A phenylalanine on a short helix, close to an open strand edge, marked this site on a DUF7330 domain-containing protein from Omphalotaceae. The binder was a 67-residue miniprotein.

Target sequence: MIVTKESPENSLDNVPAKDNTPPPYAPFDPSPSSSAPPFAPPADLKPSNYILLDQDHRSIQGSYLLDPSLEIPNEFLAPLPDGLSEDRRSNFHASSKHENVSAILYLLNKPMHKSRNKVILNTSSPHGTVSTCIRREGLLPAFDLKSESRNEDVIVKIPRTYRGMIAGTTKNGRIWMSDAVSARAVVLSDVEGSTKRIFIGDLSARNDETDDSMVLETKNGSVKVYFEDEDLTPAVVKGAKGLLKKFRR

Starting binder: MSREELRRKAEEAARELLENGSVPGFEEFEEVSEVSLEDEPYKVYVDPDENIIYVLVNGKVYRARPR

Predicted starting complex, target first:
Amino acid sequence: MIVTKESPENSLDNVPAKDNTPPPYAPFDPSPSSSAPPFAPPADLKPSNYILLDQDHRSIQGSYLLDPSLEIPNEFLAPLPDGLSEDRRSNFHASSKHENVSAILYLLNKPMHKSRNKVILNTSSPHGTVSTCIRREGLLPAFDLKSESRNEDVIVKIPRTYRGMIAGTTKNGRIWMSDAVSARAVVLSDVEGSTKRIFIGDLSARNDETDDSMVLETKNGSVKVYFEDEDLTPAVVKGAKGLLKKFRR
Amino acid sequence: MSREELRRKAEEAARELLENGSVPGFEEFEEVSEVSLEDEPYKVYVDPDENIIYVLVNGKVYRARPR
């Protein structure tokens, strides 16, 4: 639901296609020409891998260009937790105990080590809001994201090419998907006060080894899922000026 | 270049980064990772076969080729 104060300035975008047509349940598919920005990482981002940020009373906010083929000497990597194999080491892990984590992750499609076929991403903050935006130029690389809070919201923005499972969990909040995400989601299970599982894509072609996946968890906040290119301008503003909506974007 | 000479250059680079925020004299000096769970103020690694050094300072990992 983020129609309200969450659209601070989608100055990045201008929107478009929403639409003049009241669909008879045709997908409100924004024409690709009207809104989907190309994959365009900022030019000053340098490729990185195995990023590990851990803060206590500081927020984490940044954009990162991830090259999953980039080698980092083992001497600079944190020890793996017991039971975790090297092929499951996170390519990006950002954690803050008390403040917000907000990361934009651009995933480069590069050959990975032979035992690894997904980029592994983690964002967390027990006492802060966690917002993760993931961008890539197509279907690859596939990724596994774990994103969690305890007391605040978990927000994720995913590429339009996302295919795979999403498991959202909250005890005391809501698991929310934008209208655009909902239109593509198949709800597999929905246990109030616990976990909702949805799948995006052709369920008959589901393959947990190659699909994207996300596990999104909080306790007292809400889980919110959007596509990374959605226009979040509040609907109330658009309704009042509906006659000119074509040019507002 | 020998492993001992590369290591000496890497340790000099680490100290220059700690003190001055930059290191003159290296080719392709690039940040390649960021790690904040560090136990040490700096750390170096050298690969003499590829003539590459890696330097971790203030949570950032840099890769460079000495001249």
């Amino acid at each position: 639901m983020i129609v309200t104060k969450e659209s601070p300035e989608n100055s990045l975008d201008n929107v478009p296609a929403k639409d003049n047509t009241p669909p008879p349940y045709a997908p409100f598919d924004p024409s690709p020409s009207s809104s989907a920005p190309p994959f365009a990482p900022p030019a000053d981002l340098k490729p990185s891998n195995y990023i590990l940020l851990d803060q206590d009373h500081r927020s984490i906010q940044g954009s990162y260009l991830l090259d999953p083929s980039l080698e980092i000497p083992n001497e600079f990597l944190a020890p793996l937790p017991d039971g975790l194999s090297e092929d499951r080491r996170s390519n990006f892990h950002a954690s803050s105990k008390h403040e917000n984590v907000s990361a934009i992750l651009y995933l480069l499609n590069k050959p990975m080590h032979k035992s690894r076929n997904k980029v592994i991403l983690n964002t967390s903050s027990p006492h802060g809001t966690v917002s993760t935006c993931i961008r890539r130029e197509g279907l690859l690389p596939a990724f596994d994201l774990k994103s969690e809070s305890r007391n605040e919201d978990v927000i994720v923005k995913i590429p339009r090419t996302y295919r795979g499972m999403i498991a959202g969990t909250t005890k005391n909040g809501r698991i929310w998907m934008s209208d655009a995400v909902s239109a593509r989601a198949v709800v597999l299970s929905d246990v109030e006060g616990s976990t909702k599982r949805i799948f995006i894509g052709d369920l008959s072609a589901r393959n947990d080894e190659t699909d994207d996946s996300m596990v999104l968890e909080t306790k007292n906040g809400s889980v919110k899922v959007y596509f990374e290119d959605e226009d979040l301008t509040p609907a109330v503003v658009k309704g009042a000026k509906g006659l000119l909506k074509k040019f507002r974007r | 270049m020998s492993r001992e000479e590369l290591r000496r250059k890497a340790e000099e680079a680490a100290r220059e980064l700690l003190e001055n925020g930059s290191v003159p004299g290296f080719e392709e000096f690039e940040e390649v990772s960021e790690v904040s769970l560090e136990d040490e103020p700096y750390k170096v690694y050298v690969d003499p076969d590829e003539n590459i050094i890696y330097v971790l300072v203030n949570g950032k990992v840099y890769r460079a080729r000495p001249r």

All structures and changes in binding described here were computed predictions, never laboratory measurements.

At the start, binder residues Val32 to Ser36 ran along the target's strand, with main-chain hydrogen bonds to its Asn49 and Leu52. The binder's Lys43, Tyr45, Tyr54, Leu56 and Val61 gathered around the phenylalanine, target Phe76. Each design was made from the best one so far, its parent, and compared with it.

## Design 1: Leu56 to Val

Swapping Leu56 to Val, in the binder's third strand, was predicted to be very harmful. Leucine had rested against target Phe76, and with valine the binder could not be placed reliably. The shorter side chain probably fell short of the ring.

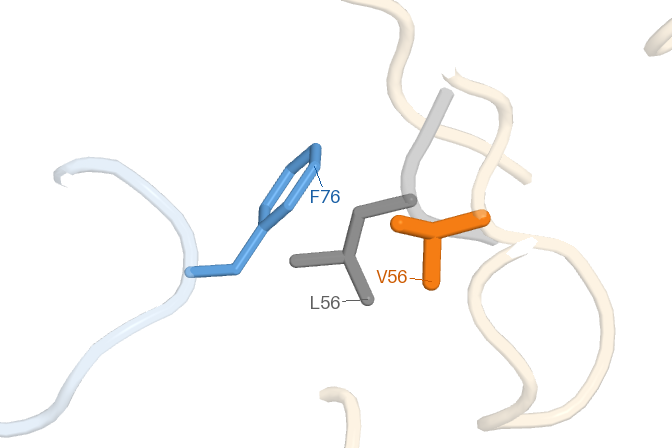
Leu56 to Val beside target Phe76, with the old side chain gray, the new one orange and target residues blue. Dashes in these pictures mark polar contacts in a single prediction; the discussion ignores those that don't recur across predictions.

## Design 2: Val32 to Ile and Val55 to Leu

Together, Val32 to Ile and Val55 to Leu came out ahead in the prediction. In the first strand, Ile32 kept valine's main-chain bond to target Asn49 and its contacts with Leu70 and Ile72. Position 55, in the third strand, still only grazed target Phe76. These unchanged contacts did not explain the gain or assign it to either swap. Both were carried forward.

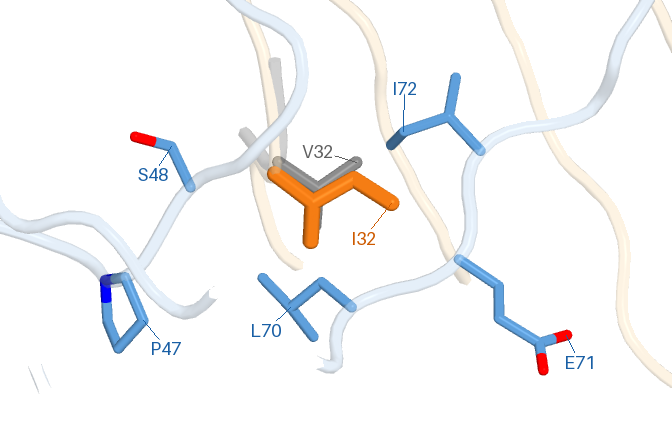
Val32 to Ile near target Leu70, Glu71 and Ile72.

## Design 3: Glu34 to Phe

Glu34 to Phe, in the first strand, was expected to hurt. The ring kept glutamate's contact with target Leu53 and reached Ile51 and Tyr64, but the main-chain bond to Leu52 disappeared, as did binder Ser36's contact with target Asp54. The added hydrophobic contact apparently did not repay the disturbed strand pairing.

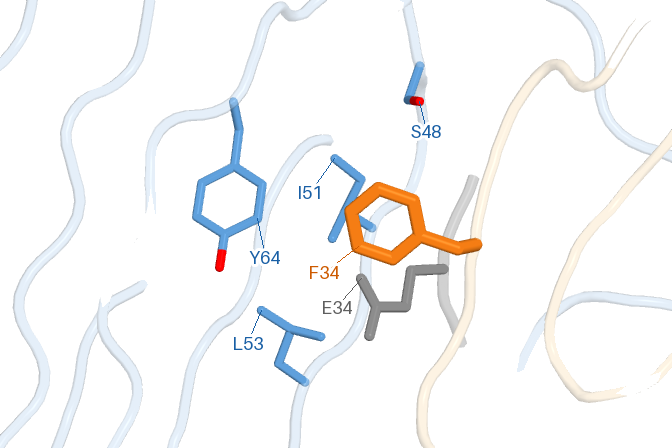
Glu34 to Phe among target Ile51, Leu53 and Tyr64.

## Design 4: Glu34 to Ile and Tyr54 to Trp

The prediction put Glu34 to Ile with Tyr54 to Trp behind the parent. Trp54 met target Pro73 and Phe76 as tyrosine had, but Ile34 made no lasting contact. The binder shifted, losing hydrogen bonds to target Asn49, Tyr50 and Leu52. A loosened strand was the likely cause, though either swap could have produced it.

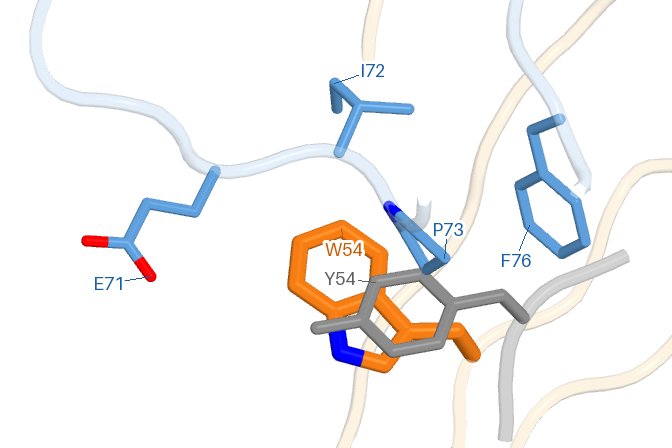
Tyr54 to Trp beside target Pro73 and Phe76.

## Design 5: Leu55 to Val and Val61 to Thr

Combining Leu55 to Val with Val61 to Thr was expected to hurt greatly. Position 55 still brushed target Phe76, while Thr61, in the fourth strand, kept its contact with that ring and added Ile72. The binder nevertheless moved, and its Ser36 left target Asp54. Threonine's hydroxyl may have suited this hydrophobic patch poorly, but its effect was not isolated.

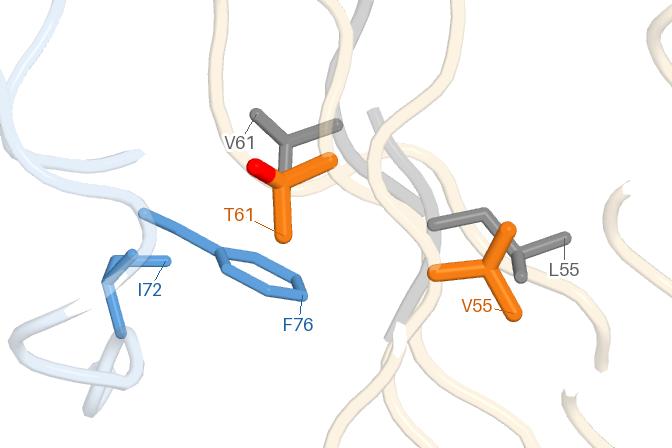
Val61 to Thr and Leu55 to Val with target Ile72 and Phe76.

## Design 6: Leu56 to Arg

Leu56 to Arg was predicted to be helpful. Arginine, whose long nonpolar stem ends in hydrogen-bond donors, preserved the contact with target Phe76 and also bonded to that residue's backbone. Binder Val35 gained contact with target Leu77, and binder Leu37 with target Ala78. These additions seemed to outweigh Ser36's lost hydrogen bond to target Asp54, and the design became the parent.

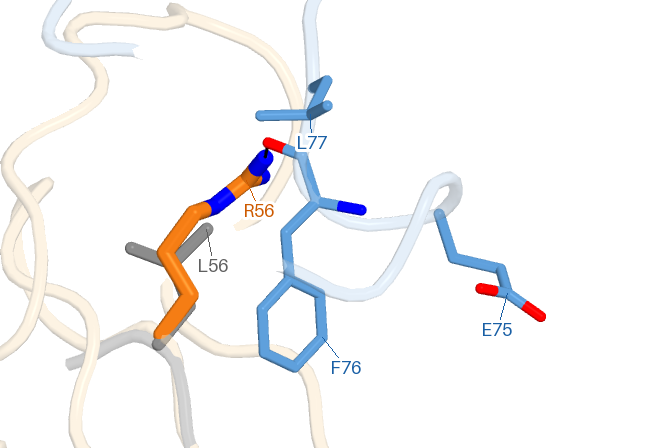
Leu56 to Arg alongside target Glu75, Phe76 and Leu77.

## Design 7: Leu55 to Arg

With Leu55 to Arg, the design fell far behind in the prediction. Leucine had scarcely reached target Phe76, yet without it no dependable binding arrangement emerged. Neighbouring side chains on a strand point in opposite directions, so position 55 probably faced the binder's own core, where a charge would be costly.

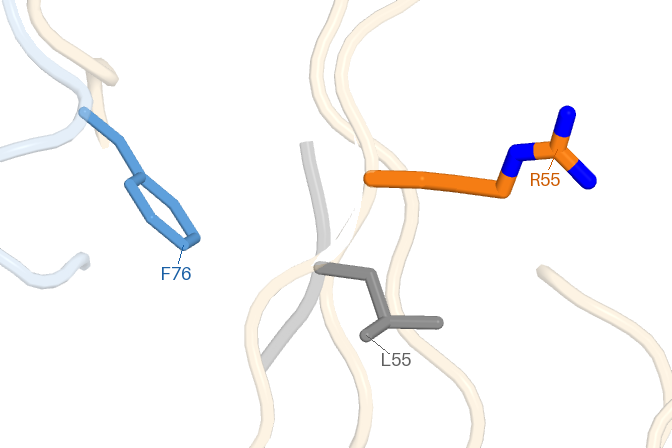
Leu55 to Arg, laid onto the parent's pose, with target Phe76.

## Design 8: Leu55 to Val

On its own, Leu55 to Val was predicted to be harmful. Both residues only skimmed target Phe76, and binder Ser36 even regained its bond to target Asp54, so the interface offered no explanation. Leucine perhaps filled the binder's interior better. The result suggested that position 55 had contributed to the outcomes of designs 2 and 5.

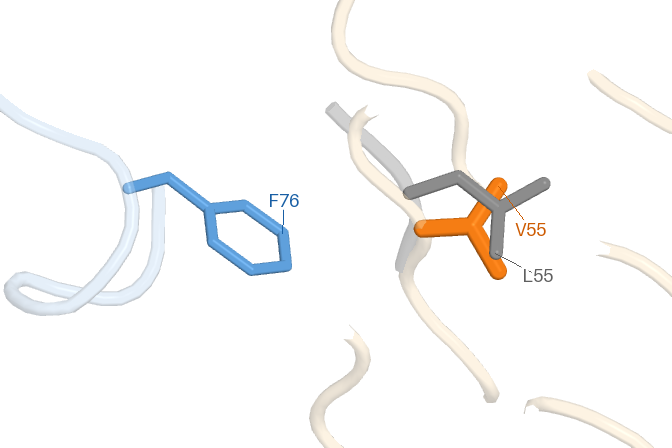
Leu55 to Val near target Phe76.

## Design 9: Val35 to Phe

Val35 to Phe, in the loop after the first strand, was expected to hurt badly. The ring retained valine's contacts with target Leu52 and Leu77 and added Phe76, while binder Leu37 lost target Ala78. Despite new contacts elsewhere with target Asp54 and Glu75, phenylalanine was probably too bulky for the space between strand and helix.

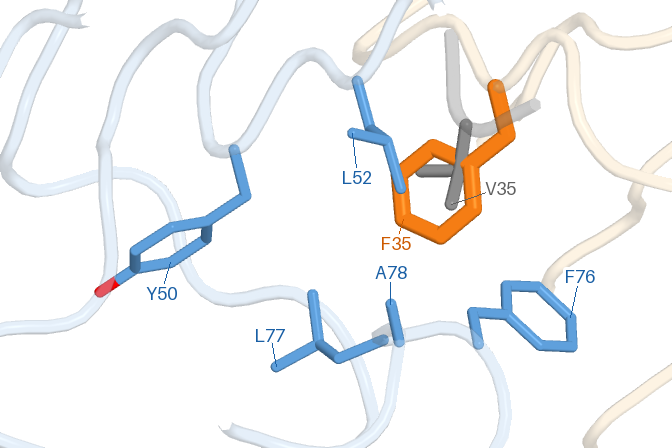
Val35 to Phe among target Leu52, Phe76, Leu77 and Ala78.

## Design 10: Tyr54 to Arg and Arg56 to Thr

Tyr54 to Arg and Arg56 to Thr together came out far behind in the prediction. In the parent, Tyr54 had covered target Pro73 and Phe76, and Arg56 had bonded to the Phe76 backbone. The variant had no trustworthy placement. Losing both an aromatic face and a long donor plausibly dismantled the cradle around Phe76, although their shares could not be separated.

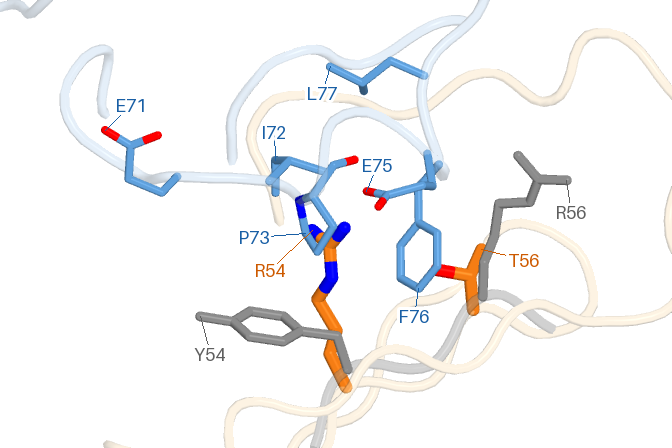
Tyr54 to Arg and Arg56 to Thr, laid onto the parent's pose, with target Pro73, Glu75 and Phe76.

## Design 11: Val35 to Ile

The swap of Val35 to Ile was expected to help. Isoleucine stayed against target Leu52 and exchanged Leu77 for Phe76, while binder Ser36 lost touch with target Leu53. Phenylalanine had also reached Phe76, so the gain more likely came from a modest increase in size than from that contact itself. Ile35 was carried forward.

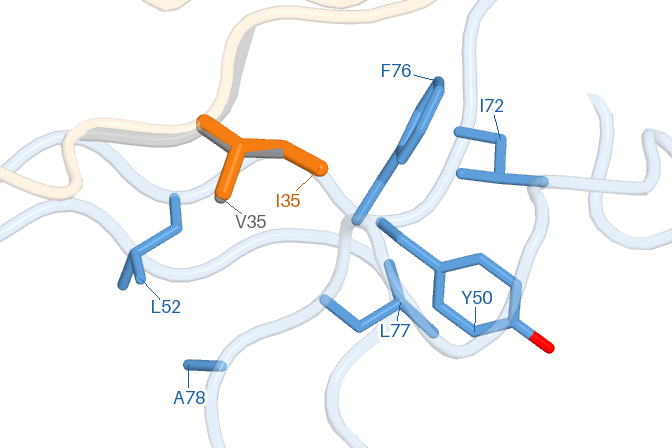
Val35 to Ile among target Leu52, Phe76 and Leu77.

## Design 12: Val61 to Gly

Val61 to Gly was predicted to be severely harmful. Valine had lain against target Phe76, which glycine hardly reached, and binder Ser36 lost a hydrogen bond to the backbone of target Leu52. Removing the side chain presumably left a gap beside the ring and may have loosened the fourth strand.

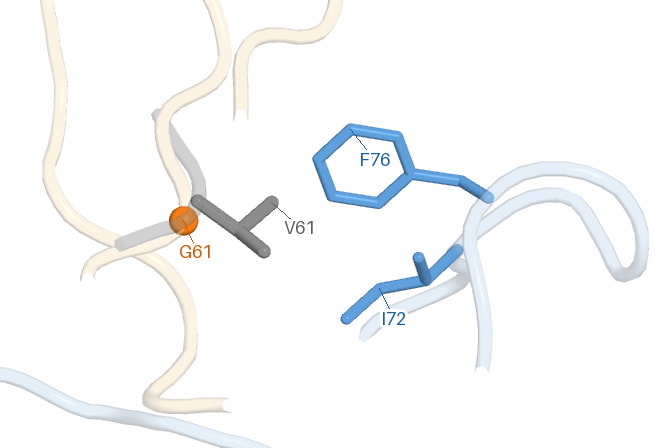
Val61 to Gly beside target Ile72 and Phe76.

## Design 13: Ile35 to Leu

Ile35 to Leu came out about level in the prediction. Leucine kept target Leu52 and touched Leu77 instead of Phe76, while binder Ser36 recovered contacts with target Leu53 and Asp54. An aliphatic group of this size seemed to matter more than its branching. The parent retained isoleucine.

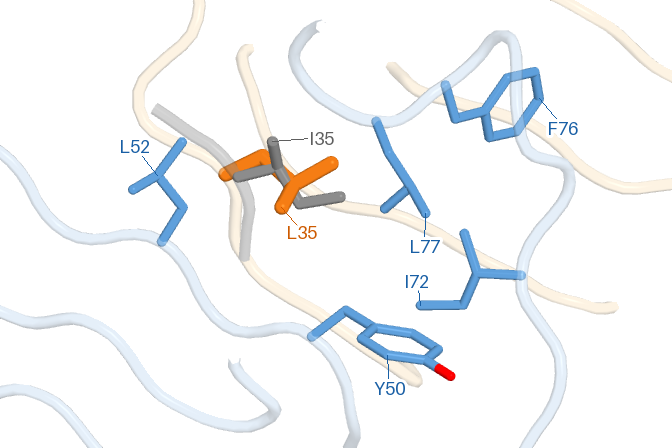
Ile35 to Leu with target Leu52, Phe76 and Leu77.

## Design 14: Ile35 to Ser

Changing Ile35 to Ser was expected to hurt greatly. The contacts with target Leu52 and Phe76 vanished, serine found no stable partner, and the binder changed position. A small polar side chain apparently could not replace the hydrophobic anchor.

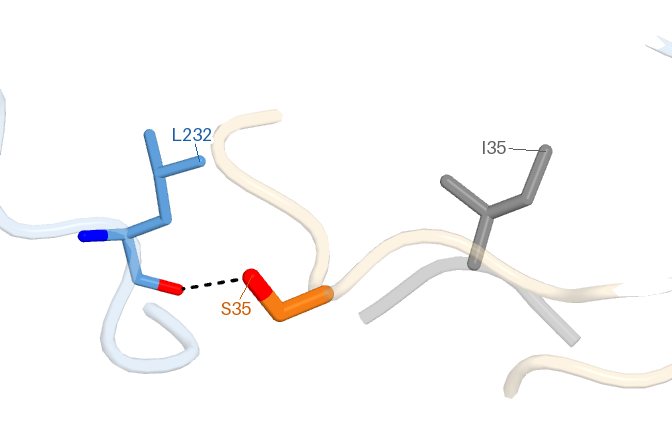
Ile35 to Ser, with the old binder laid onto the new pose and target Leu232 drawn.

## Design 15: Ile32 to Pro and Val61 to Asn

The prediction left Ile32 to Pro with Val61 to Asn far behind, and yielded no convincing complex. Ile32 had paired with target Asn49 and touched Leu70, and Val61 had flanked target Phe76. Proline lacks an amide hydrogen and fits strands poorly, while asparagine would bring a polar group to the ring. Either could have been responsible.

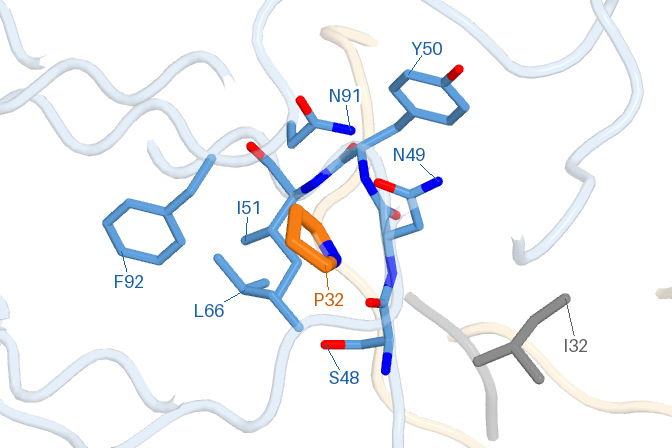
Ile32 to Pro, laid onto the parent's pose, near target Ser48, Asn49 and Tyr50.

## Design 16: Arg7 to Lys and Glu34 to Phe

Arg7 to Lys with Glu34 to Phe was predicted to be harmless but no help, so the parent stood. Position 7, in the binder's first helix, had no persistent target contact in either form. Phe34 kept the contact with target Leu53 and, unlike in design 3, the main-chain bond to Leu52, although binder Ser36 lost a bond to that residue. The preserved pairing may explain why phenylalanine was tolerated here.

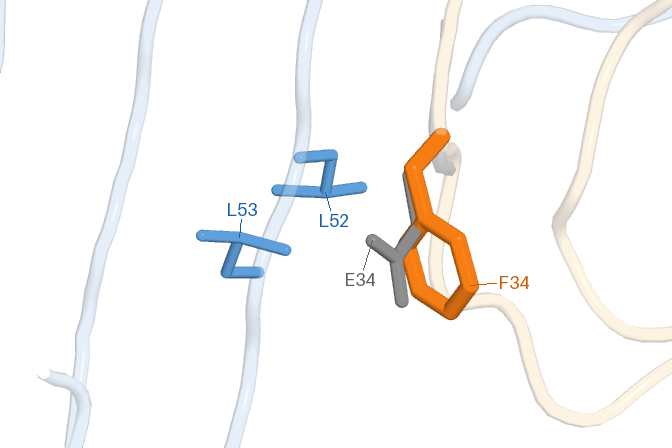
Glu34 to Phe beside target Leu52 and Leu53.

## The final design

Design 11 was the best overall and came out far ahead of the start in the prediction, with a confidently modelled interface. It carried Val32 to Ile, Val35 to Ile, Val55 to Leu and Leu56 to Arg.

Final binder: MSREELRRKAEEAARELLENGSVPGFEEFEEISEISLEDEPYKVYVDPDENIIYLRVNGKVYRARPR

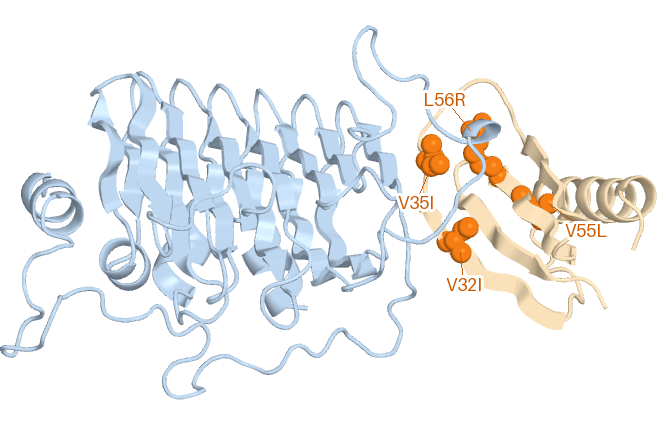
The final complex, with the target pale blue, the binder pale orange and the side chains that differ from the start as orange spheres.

The predictions favored a binder that paired with the target's strand edge while enclosing its Phe76. Binder positions 32 to 36 supplied the hydrogen bonds to target Asn49, Tyr50 and Leu52, and hydrophobic replacements for Glu34 brought no gain. Position 35 was best served by a medium-sized aliphatic residue, isoleucine or leucine. Around the target's ring, the favored set was Lys43, the aromatic Tyr45 and Tyr54, a nonpolar Val61 and an Arg56 long enough to bond to the backbone, with Leu55 probably supporting them from behind. The changes to avoid were short side chains at 56, glycine at 61, a charge at 55, a bulky ring or small polar group at 35, and anything that unzipped the strand pairing.